Nanobody variants against a bacterial gamma-butyrobetaine hydroxylase-like domain

The starting design was a 122-residue nanobody (VHH) with no reliably predicted position on its target, a bacterial gamma-butyrobetaine hydroxylase-like N-terminal domain-containing protein. Nothing here was measured in an experiment; all structures and effects on binding are computational predictions.

Target sequence: MKITTISIFMSDLAIAWDDQTSGVIELKKLRKLCPCAFCSGEKDVFGNVYKGKRTLSENSYRLLRFEKVGLYGIRLFWADGHHDGIYTYEMLKSLTENEN

Starting nanobody: QVQLQESGGGLVQAGGSLRLSCTTSGFTYDLYLVSWFRQAPGEEREFVGAIYSNVDRTYYADSVKGRFTISRDNAKNTFYLQMNSLKTEDTAVYYCAAPRSPFWRPGEDSYWGQGTQVTVSS

The two are predicted to dock like this:
């Protein structure tokens, strides 16, 4: 599975795939679902999931660029300096399908 | 070679309508994003709206929402800007633009058309 087009425009990330499917994901949603350890939350010793406290600003939802990581995903670089999340192609495709 | 050509500009009375066309050719990738900008004399270029053609998603500047509509023809070669309820403030040269590559982000260069003049008289 390969990305054939990808663009950052306005409040969205638009992606097309080599199977001729395409979709749009809101940047706010991508940031909120960032898969890195800091953003995805932590469990305490009792199994309760702390929602990680994130001080998010306007720049936290502004996506500056992306870079390919191996053959399986992309890293997103946000205007607040956050870049710890690697979004797999499977995750990205799932997010575009769930927009309906 | 890549070409973008705007057409359909002209003189119209306030409250009137015009439809601009952006004809595209020569792209080596499936063209997925077309944007419209305008520039009045002595002012900076202003975003008007855009369309992601592969998902039929549109965006508009607040100043034109509800009055302007962007669409694409079935042949995928022409993009339209339908302008209704025109105001004298809409007077400008209108440009269409497209990404230079399938992997585009803000701040990268675009292909630009030569522009078409829209003049709205009171």
């Amino acid at each position: 599975m390969k990305i054939t087009t990808i663009s950052i425009f306005m409040s969205d990330l638009a992606i097309a795939w080599d199977d001729q499917t395409s979709g749009v994901i809101e940047l706010k949603k991508l940031r909120k679902l960032c898969p890195c350890a800091f953003c995805s939350g932590e469990k305490d010793v009792f199994g309760n999931v702390y929602k990680g406290k994130r001080t998010l600003s306007e720049n936290s939802y502004r996506l500056l660029r992306f870079e390919k990581v191996g053959l399986y995903g992309i890293r997103l670089f946000w205007a607040d300096g956050h870049h710890d999340g690697i979004y797999t192609y499977e995750m990205l495709k799932s997010l575009t399908e769930n927009e309906n | 070679q890549v070409q973008l050509q705007e057409s359909g500009g002209g003189l119209v009375q306030a409250g009137g309508s015009l439809r601009l066309s952006c004809t595209t050719s020569g792209f080596t990738y499936d063209l997925y994003l077309v944007s419209w900008f305008r520039q009045a004399p002595g002012e900076e270029r202003e975003f008007v709206g855009a369309i992601y053609s592969n998902v039929d998603r549109t965006y508009y500047a607040d100043s034109v929402k509800g009055r302007f509509t962007i669409s694409r023809d079935n042949a995928k070669n022409t993009f339209y800007l339908q302008m209704n309820s025109l105001k004298t403030e809409d007077t400008a040269v209108y440009y269409c633009a497209a990404p230079r590559s399938p992997f585009w982000r803000p701040g990268e260069d675009s292909y630009w058309g030569q522009g078409t003049q829209v003049t709205v008289s009171s």

Residues are numbered sequentially along each chain, without an antibody numbering scheme. Every substitution was in the nanobody, and each step was made from and compared with the parent sequence, meaning the best design up to that point.

Step 1 combined R57->Q and Y59->D in CDR2 with P102->G in CDR3, and scored below the parent sequence. It made CDR2 more negative and replaced a rigid proline with flexible glycine. Neither version had a dependable placement on the target, so no particular contact could be blamed.

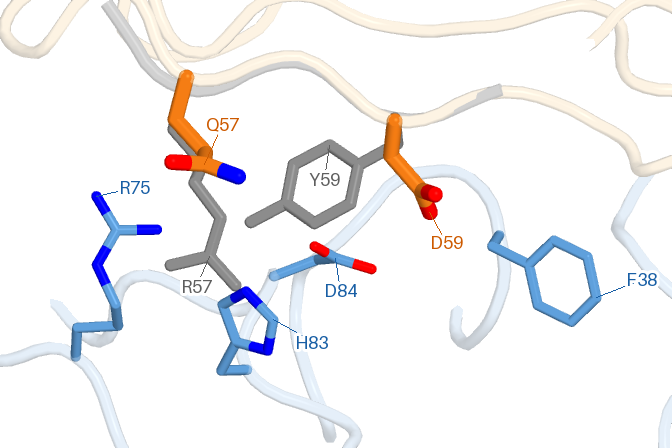
Y59->D and R57->Q near target F38, R75, H83 and D84, with the old binder laid onto the new pose, old side chains in gray, new ones in orange and target residues in blue. Here and below, any dashes link polar atoms that lie close in one sampled model; only those that persist from model to model count as bonds in the text.

Step 2 made A50->V, R57->Y and Y59->T, all in CDR2, and also scored below the parent. A positive charge was lost and the tyrosine in effect moved two positions, while the binding mode stayed uncertain.

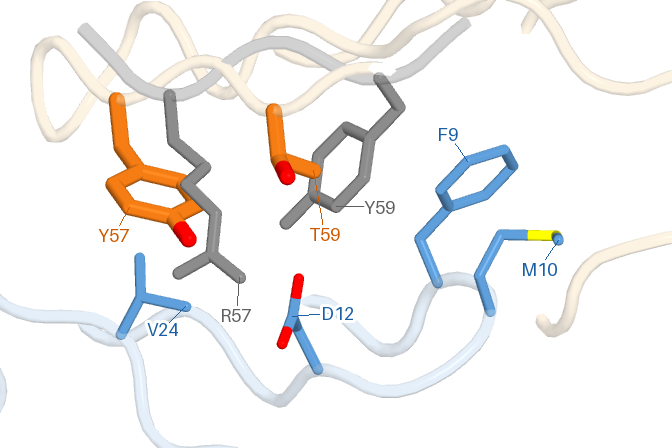
Y59->T and R57->Y beside target F9, M10, D12 and V24.

In step 3, Y32->G in CDR1 with R57->Y and Y59->F in CDR2 scored below the parent. Phenylalanine kept the ring at 59 without its hydroxyl, but that small change could not be separated from the other two, and no trustworthy pose emerged.

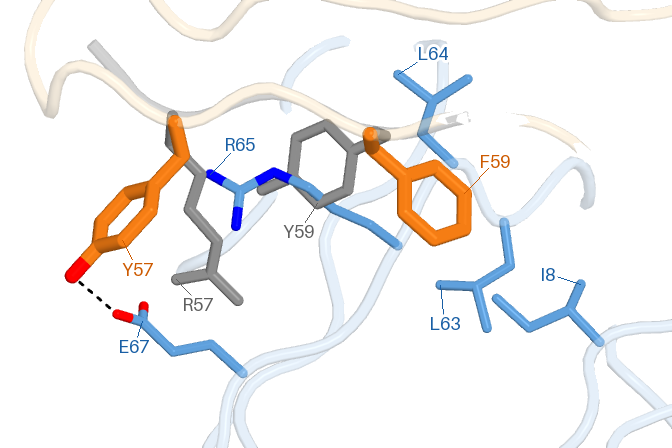
Y59->F and R57->Y near target I8, L64 and R65, with the old binder overlaid on the new pose.

Step 4, Y52->G alone in CDR2, scored below the parent. Glycine offers no side chain for packing and loosens the backbone. Either might have mattered, but the complex was too uncertain to tell.

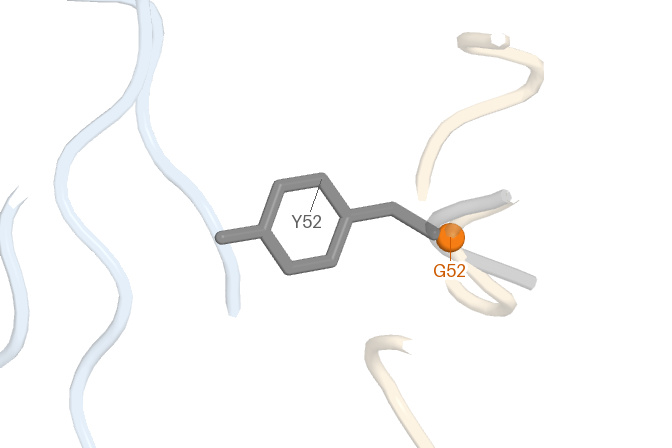
Y52->G, with the old binder overlaid on the new pose and no target residue close enough to draw.

Y59->N, in step 5, scored below the parent as well. Asparagine can still form hydrogen bonds but lacks tyrosine's flat face, which suggested some value in the ring, although there were no reliable contacts to confirm it.

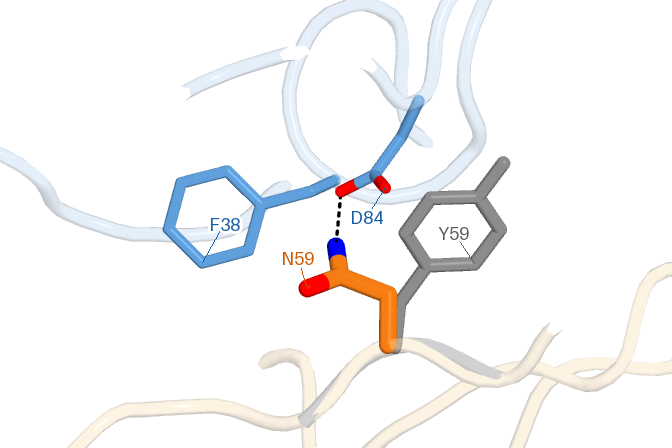
Y59->N near target F38 and D84, with the old binder overlaid on the new pose.

Step 6 changed all three CDRs, through S35->G, Y52->K and P102->L, and the variant scored below the parent. An aromatic side chain became a charged one, and two positions gained backbone freedom. The nanobody's placement remained unresolved.

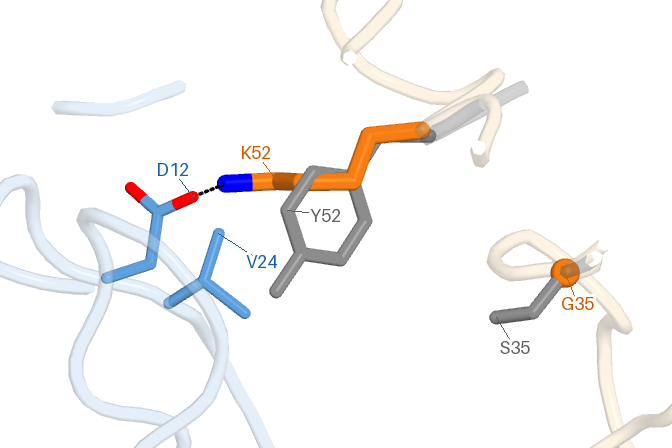
Y52->K and S35->G with target D12 and V24, the old binder overlaid on the new pose.

With A50->F in step 7, the design scored below the parent. A phenyl ring may have crowded the base of CDR2, where alanine needed little room, but no dependable structure supported that inference.

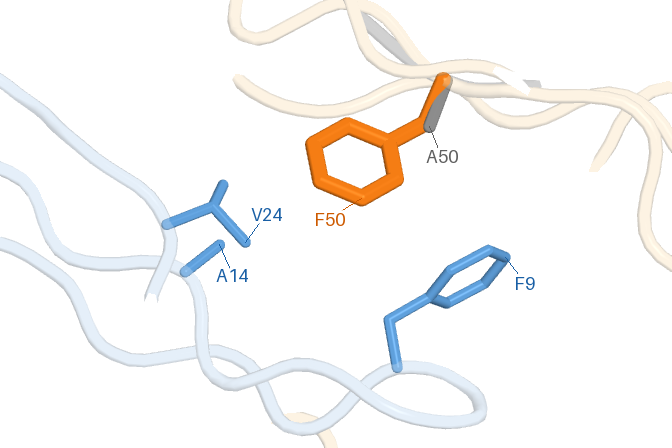
A50->F near target F9, A14 and V24, with the old binder overlaid on the new pose.

Step 8 brought together Y32->S in CDR1, V55->L in CDR2 and W104->V in CDR3, and scored below the parent. Two large aromatic surfaces disappeared at once, and without a settled pose their separate roles were unknown.

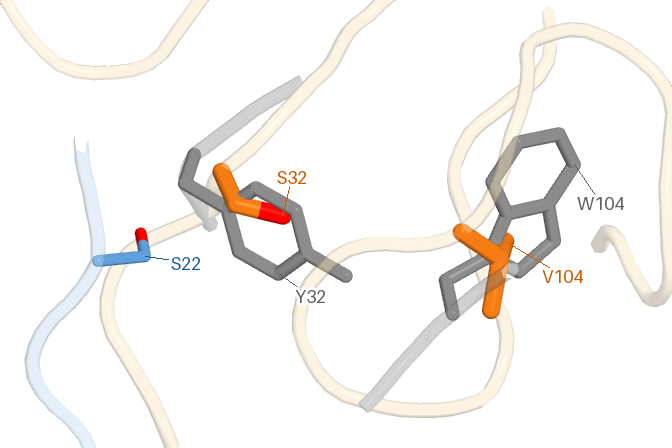
W104->V and Y32->S with target S22, the old binder overlaid on the new pose.

In step 9, Y59->K, W104->K and R105->V together scored below the parent. Flexible, charged lysines replaced rings in CDR2 and CDR3, and an arginine became a small hydrophobic residue. The prediction again gave no firm contacts to interpret.

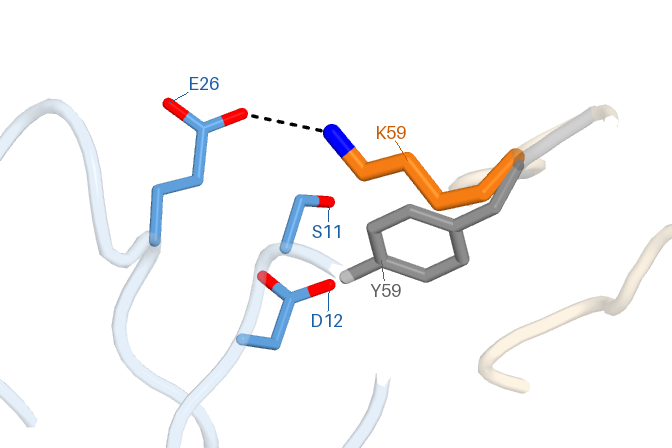
Y59->K near target S11, D12 and E26, with the old binder overlaid on the new pose.

Step 10 made only R57->S and scored below the parent, which was still the starting design. Arginine's reach or charge may have been useful, though the uncertain pose identified no partner for it.

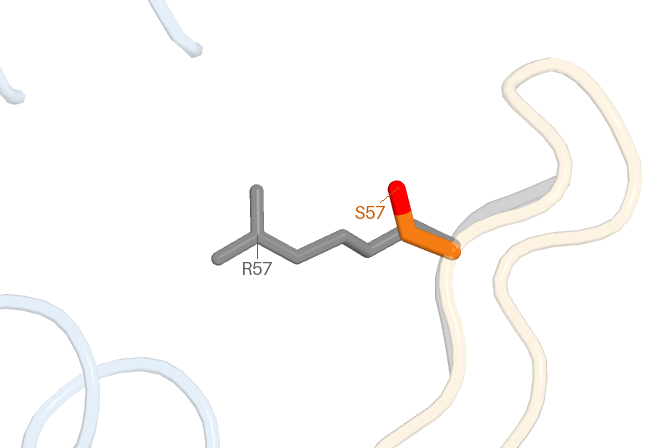
R57->S, with the old binder overlaid on the new pose and no target residue close enough to draw.

Step 11, Y52->W in CDR2, scored far above the parent. The nanobody now had a defined position, with W52 lying against target S7, F9, A14 and V24, all in strands. The small serine and alanine leave room between the larger hydrophobic side chains, and the broad indole probably filled that space better than tyrosine's single ring. That reading also fitted the poorer showing of glycine and of the variant containing lysine here. W52 was carried forward.

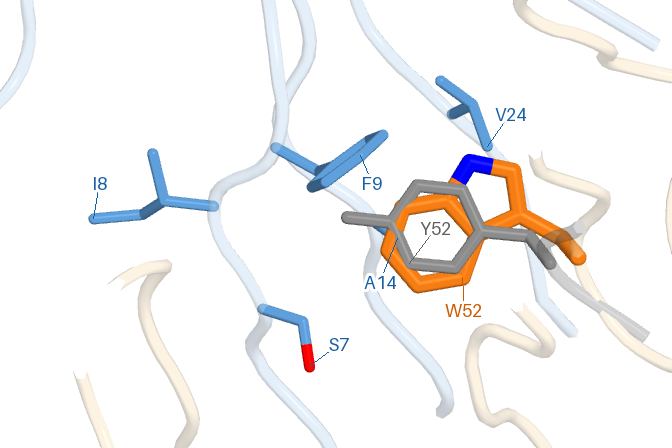
Y52->W among target S7, I8, F9, A14 and V24.

P106->Q in CDR3, step 12, scored above the new parent. Proline had rested against target I8 and F9. Glutamine kept the F9 contact, made a main-chain hydrogen bond with the backbone of target I8, and hydrogen-bonded to the backbone of target M10. Proline has no backbone NH, so replacing it plausibly let CDR3 pair more fully with the target strand. Elsewhere, binder L31 gained contact with target S22, while binder P102 lost its packing against target T5. Q106 joined the parent sequence.

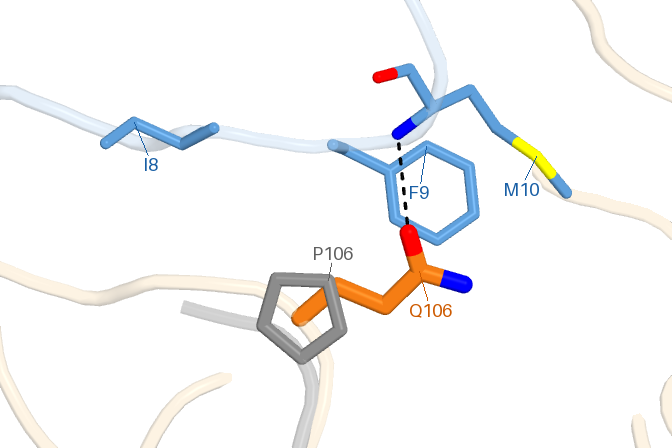
P106->Q alongside target I8, F9 and M10.

Step 13 made S110->M in CDR3 and scored about level with the parent. Neither residue touched the target consistently, so the added hydrophobic surface apparently had nothing there to cover. Serine stayed.

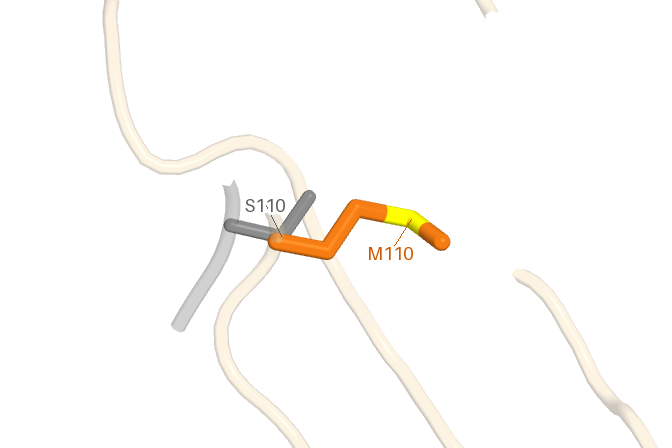
S110->M, with no target residue close enough to draw.

In step 14, F103->Y in CDR3 scored much the same as the parent. Phenylalanine had nestled among target T4, T5, I6, F66 and K68. Tyrosine kept all but the K68 contact and added a hydrogen bond to the backbone of target I3. The gain and loss may have cancelled, particularly as a hydroxyl must give up water to make such a bond. F103 was retained.

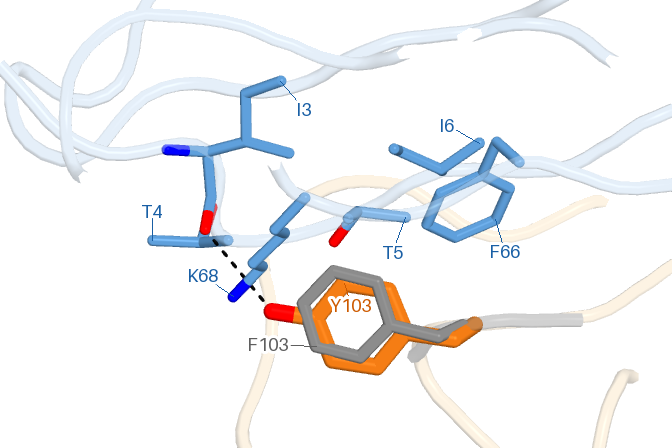
F103->Y among target I3, T4, T5, I6, F66 and K68.

Step 15, W52->N, scored far below the parent. Where tryptophan had covered target S7, F9, A14 and V24, asparagine only grazed S7 and A14. Nearby contacts shifted too. Binder Y32 came against target T5 and S7, and binder N54 gained a backbone hydrogen bond to target S22, but binder L31 lost target T5, A14 and I15. The new contacts evidently did not compensate, which supported the need for a large ring at 52. The parent kept W52.

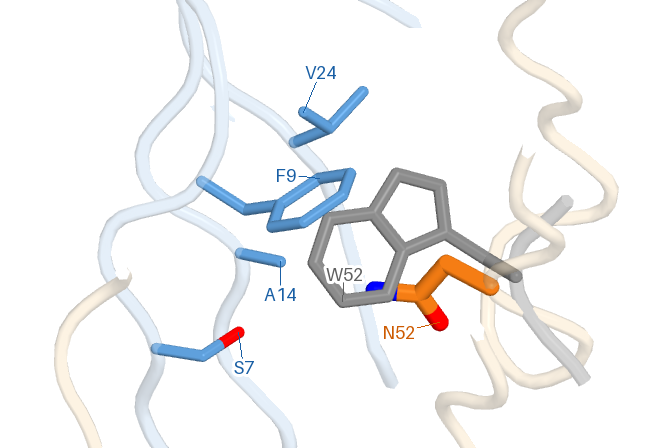
W52->N facing target S7, F9, A14 and V24.

Step 16 combined N54->D in CDR2 with P102->V and F103->T in CDR3, and scored far below the parent. Beforehand, N54 had only brushed target S22, P102 had paired with the backbone of target I6, and F103 had covered the patch around target I6 and F66. Afterwards the nanobody could no longer be placed reliably. Loss of the F103 ring was a plausible cause, but the substitutions were not tested separately, and none was kept.

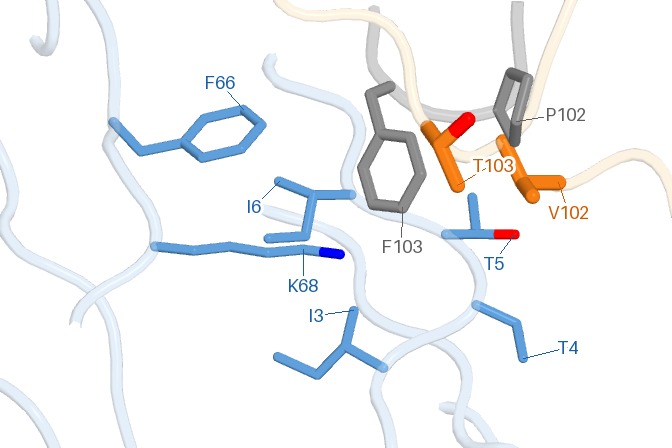
F103->T and P102->V near target T4, T5, I6, F66 and K68, with the variant overlaid on the earlier design's pose.

Q106->E, in step 17, scored roughly even with the parent. Glutamate reproduced glutamine's hydrogen bonds to the backbones of target I8 and M10 and its packing against target F9. Binder R57 gained a salt bridge with target E99, and binder F103 lost contact with target K68. The tie suggested that backbone pairing mattered more at 106 than charge. Q106 remained.

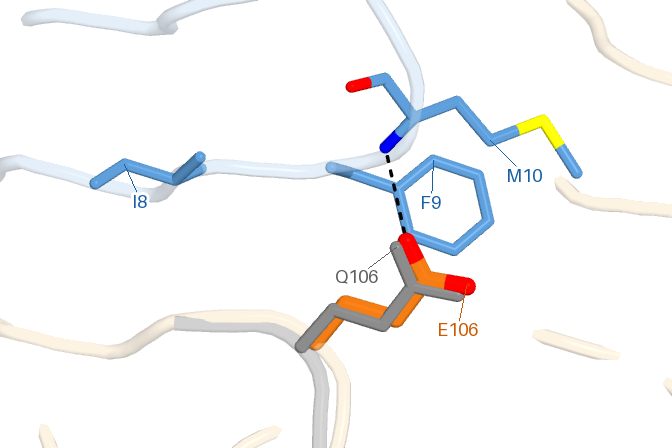
Q106->E alongside target I8, F9 and M10.

Step 18 made Y29->G in CDR1 and scored on a par with the parent. Tyrosine had only skimmed target T5, and glycine made no lasting contact, so this ring seemed to contribute little. The substitution was not adopted.

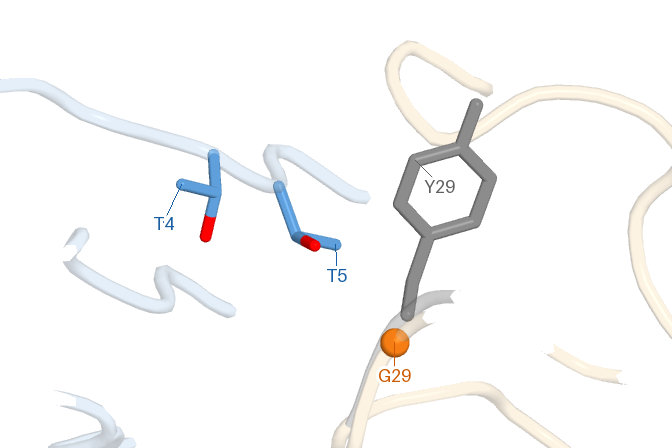
Y29->G near target T4 and T5.

In step 19, Y29->R in CDR1 with R105->I and S110->Q in CDR3 scored above the parent. R29 grazed target T5 as tyrosine had, and position 110 still had no consistent contact. R105 had lain against target I8 and L64 and hydrogen-bonded to the L64 backbone, whereas I105 packed against target I8, R65 and F66. A compact hydrophobic side chain may have suited that patch better than a positive charge near target R65. The contacts pointed to position 105, but no variant isolated it. All three substitutions were carried forward.

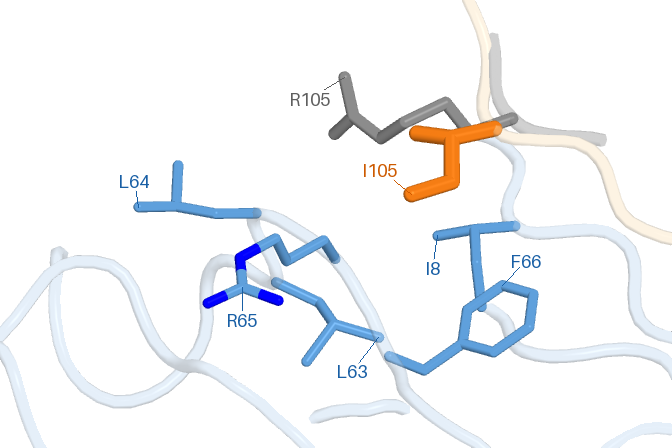
R105->I among target I8, L63, L64, R65 and F66.

The design from step 19 was the best of the series and scored far above the start, from which it differed by Y29->R, Y52->W, R105->I, P106->Q and S110->Q. Its interface was predicted with confidence.

Final nanobody: QVQLQESGGGLVQAGGSLRLSCTTSGFTRDLYLVSWFRQAPGEEREFVGAIWSNVDRTYYADSVKGRFTISRDNAKNTFYLQMNSLKTEDTAVYYCAAPRSPFWIQGEDQYWGQGTQVTVSS

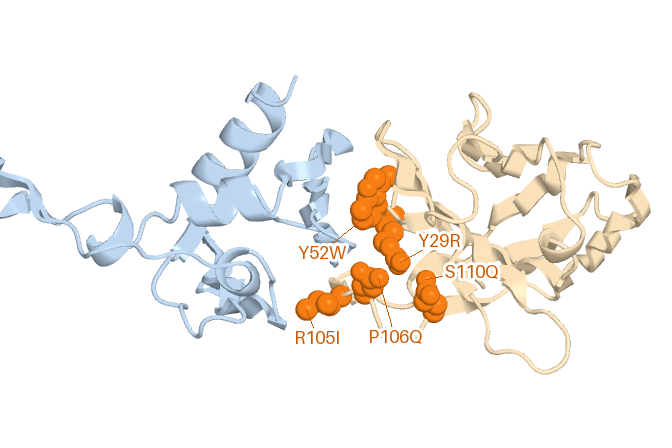
The whole final complex, with the target in pale blue, the binder in pale orange and the side chains that differ from the start as orange spheres.

Taken together, the predictions favored a binder that paired with the target strand running from T4 to F9 and covered the side chains around it. CDR3 supplied the pairing, with backbone hydrogen bonds from binder P102 to target I6, from W104 to target I6 and I8, and from Q106 to target I8. Glutamine and glutamate served about equally at 106, and phenylalanine and tyrosine about equally at 103, against target I6 and F66. Binder W104 laid its ring on target S7 and F9, and the best design had hydrophobic I105 beside target I8 and F66.

Target F9 was the center of the side-chain packing, met by binder L33, framework F47, A50, W52, Y59, W104 and Q106. The clearest preference was for tryptophan at 52. Single substitutions in the poorly placed starting design also favored alanine over phenylalanine at 50, arginine over serine at 57 and tyrosine over asparagine at 59. The final model offered a possible reason for the last two, since target D12 formed a salt bridge with binder R57 and a hydrogen bond with binder Y59. Further across the surface, binder L31 covered target T5, A14, I15, A16 and S22, binder N54 hydrogen-bonded to target S22, and binder V55 rested on target V24.

The predictions argued against a small side chain at binder position 52, proline at 106 and, less certainly because other substitutions came with them, the loss of the rings at 103 or 104. Positions 29 and 110 tolerated very different residues. What this target favored in the models was a CDR3 backbone free to pair with its strand, broad aromatic cover around its F9, hydrophobic packing beside its I8 and F66, and charged or polar partners for its D12.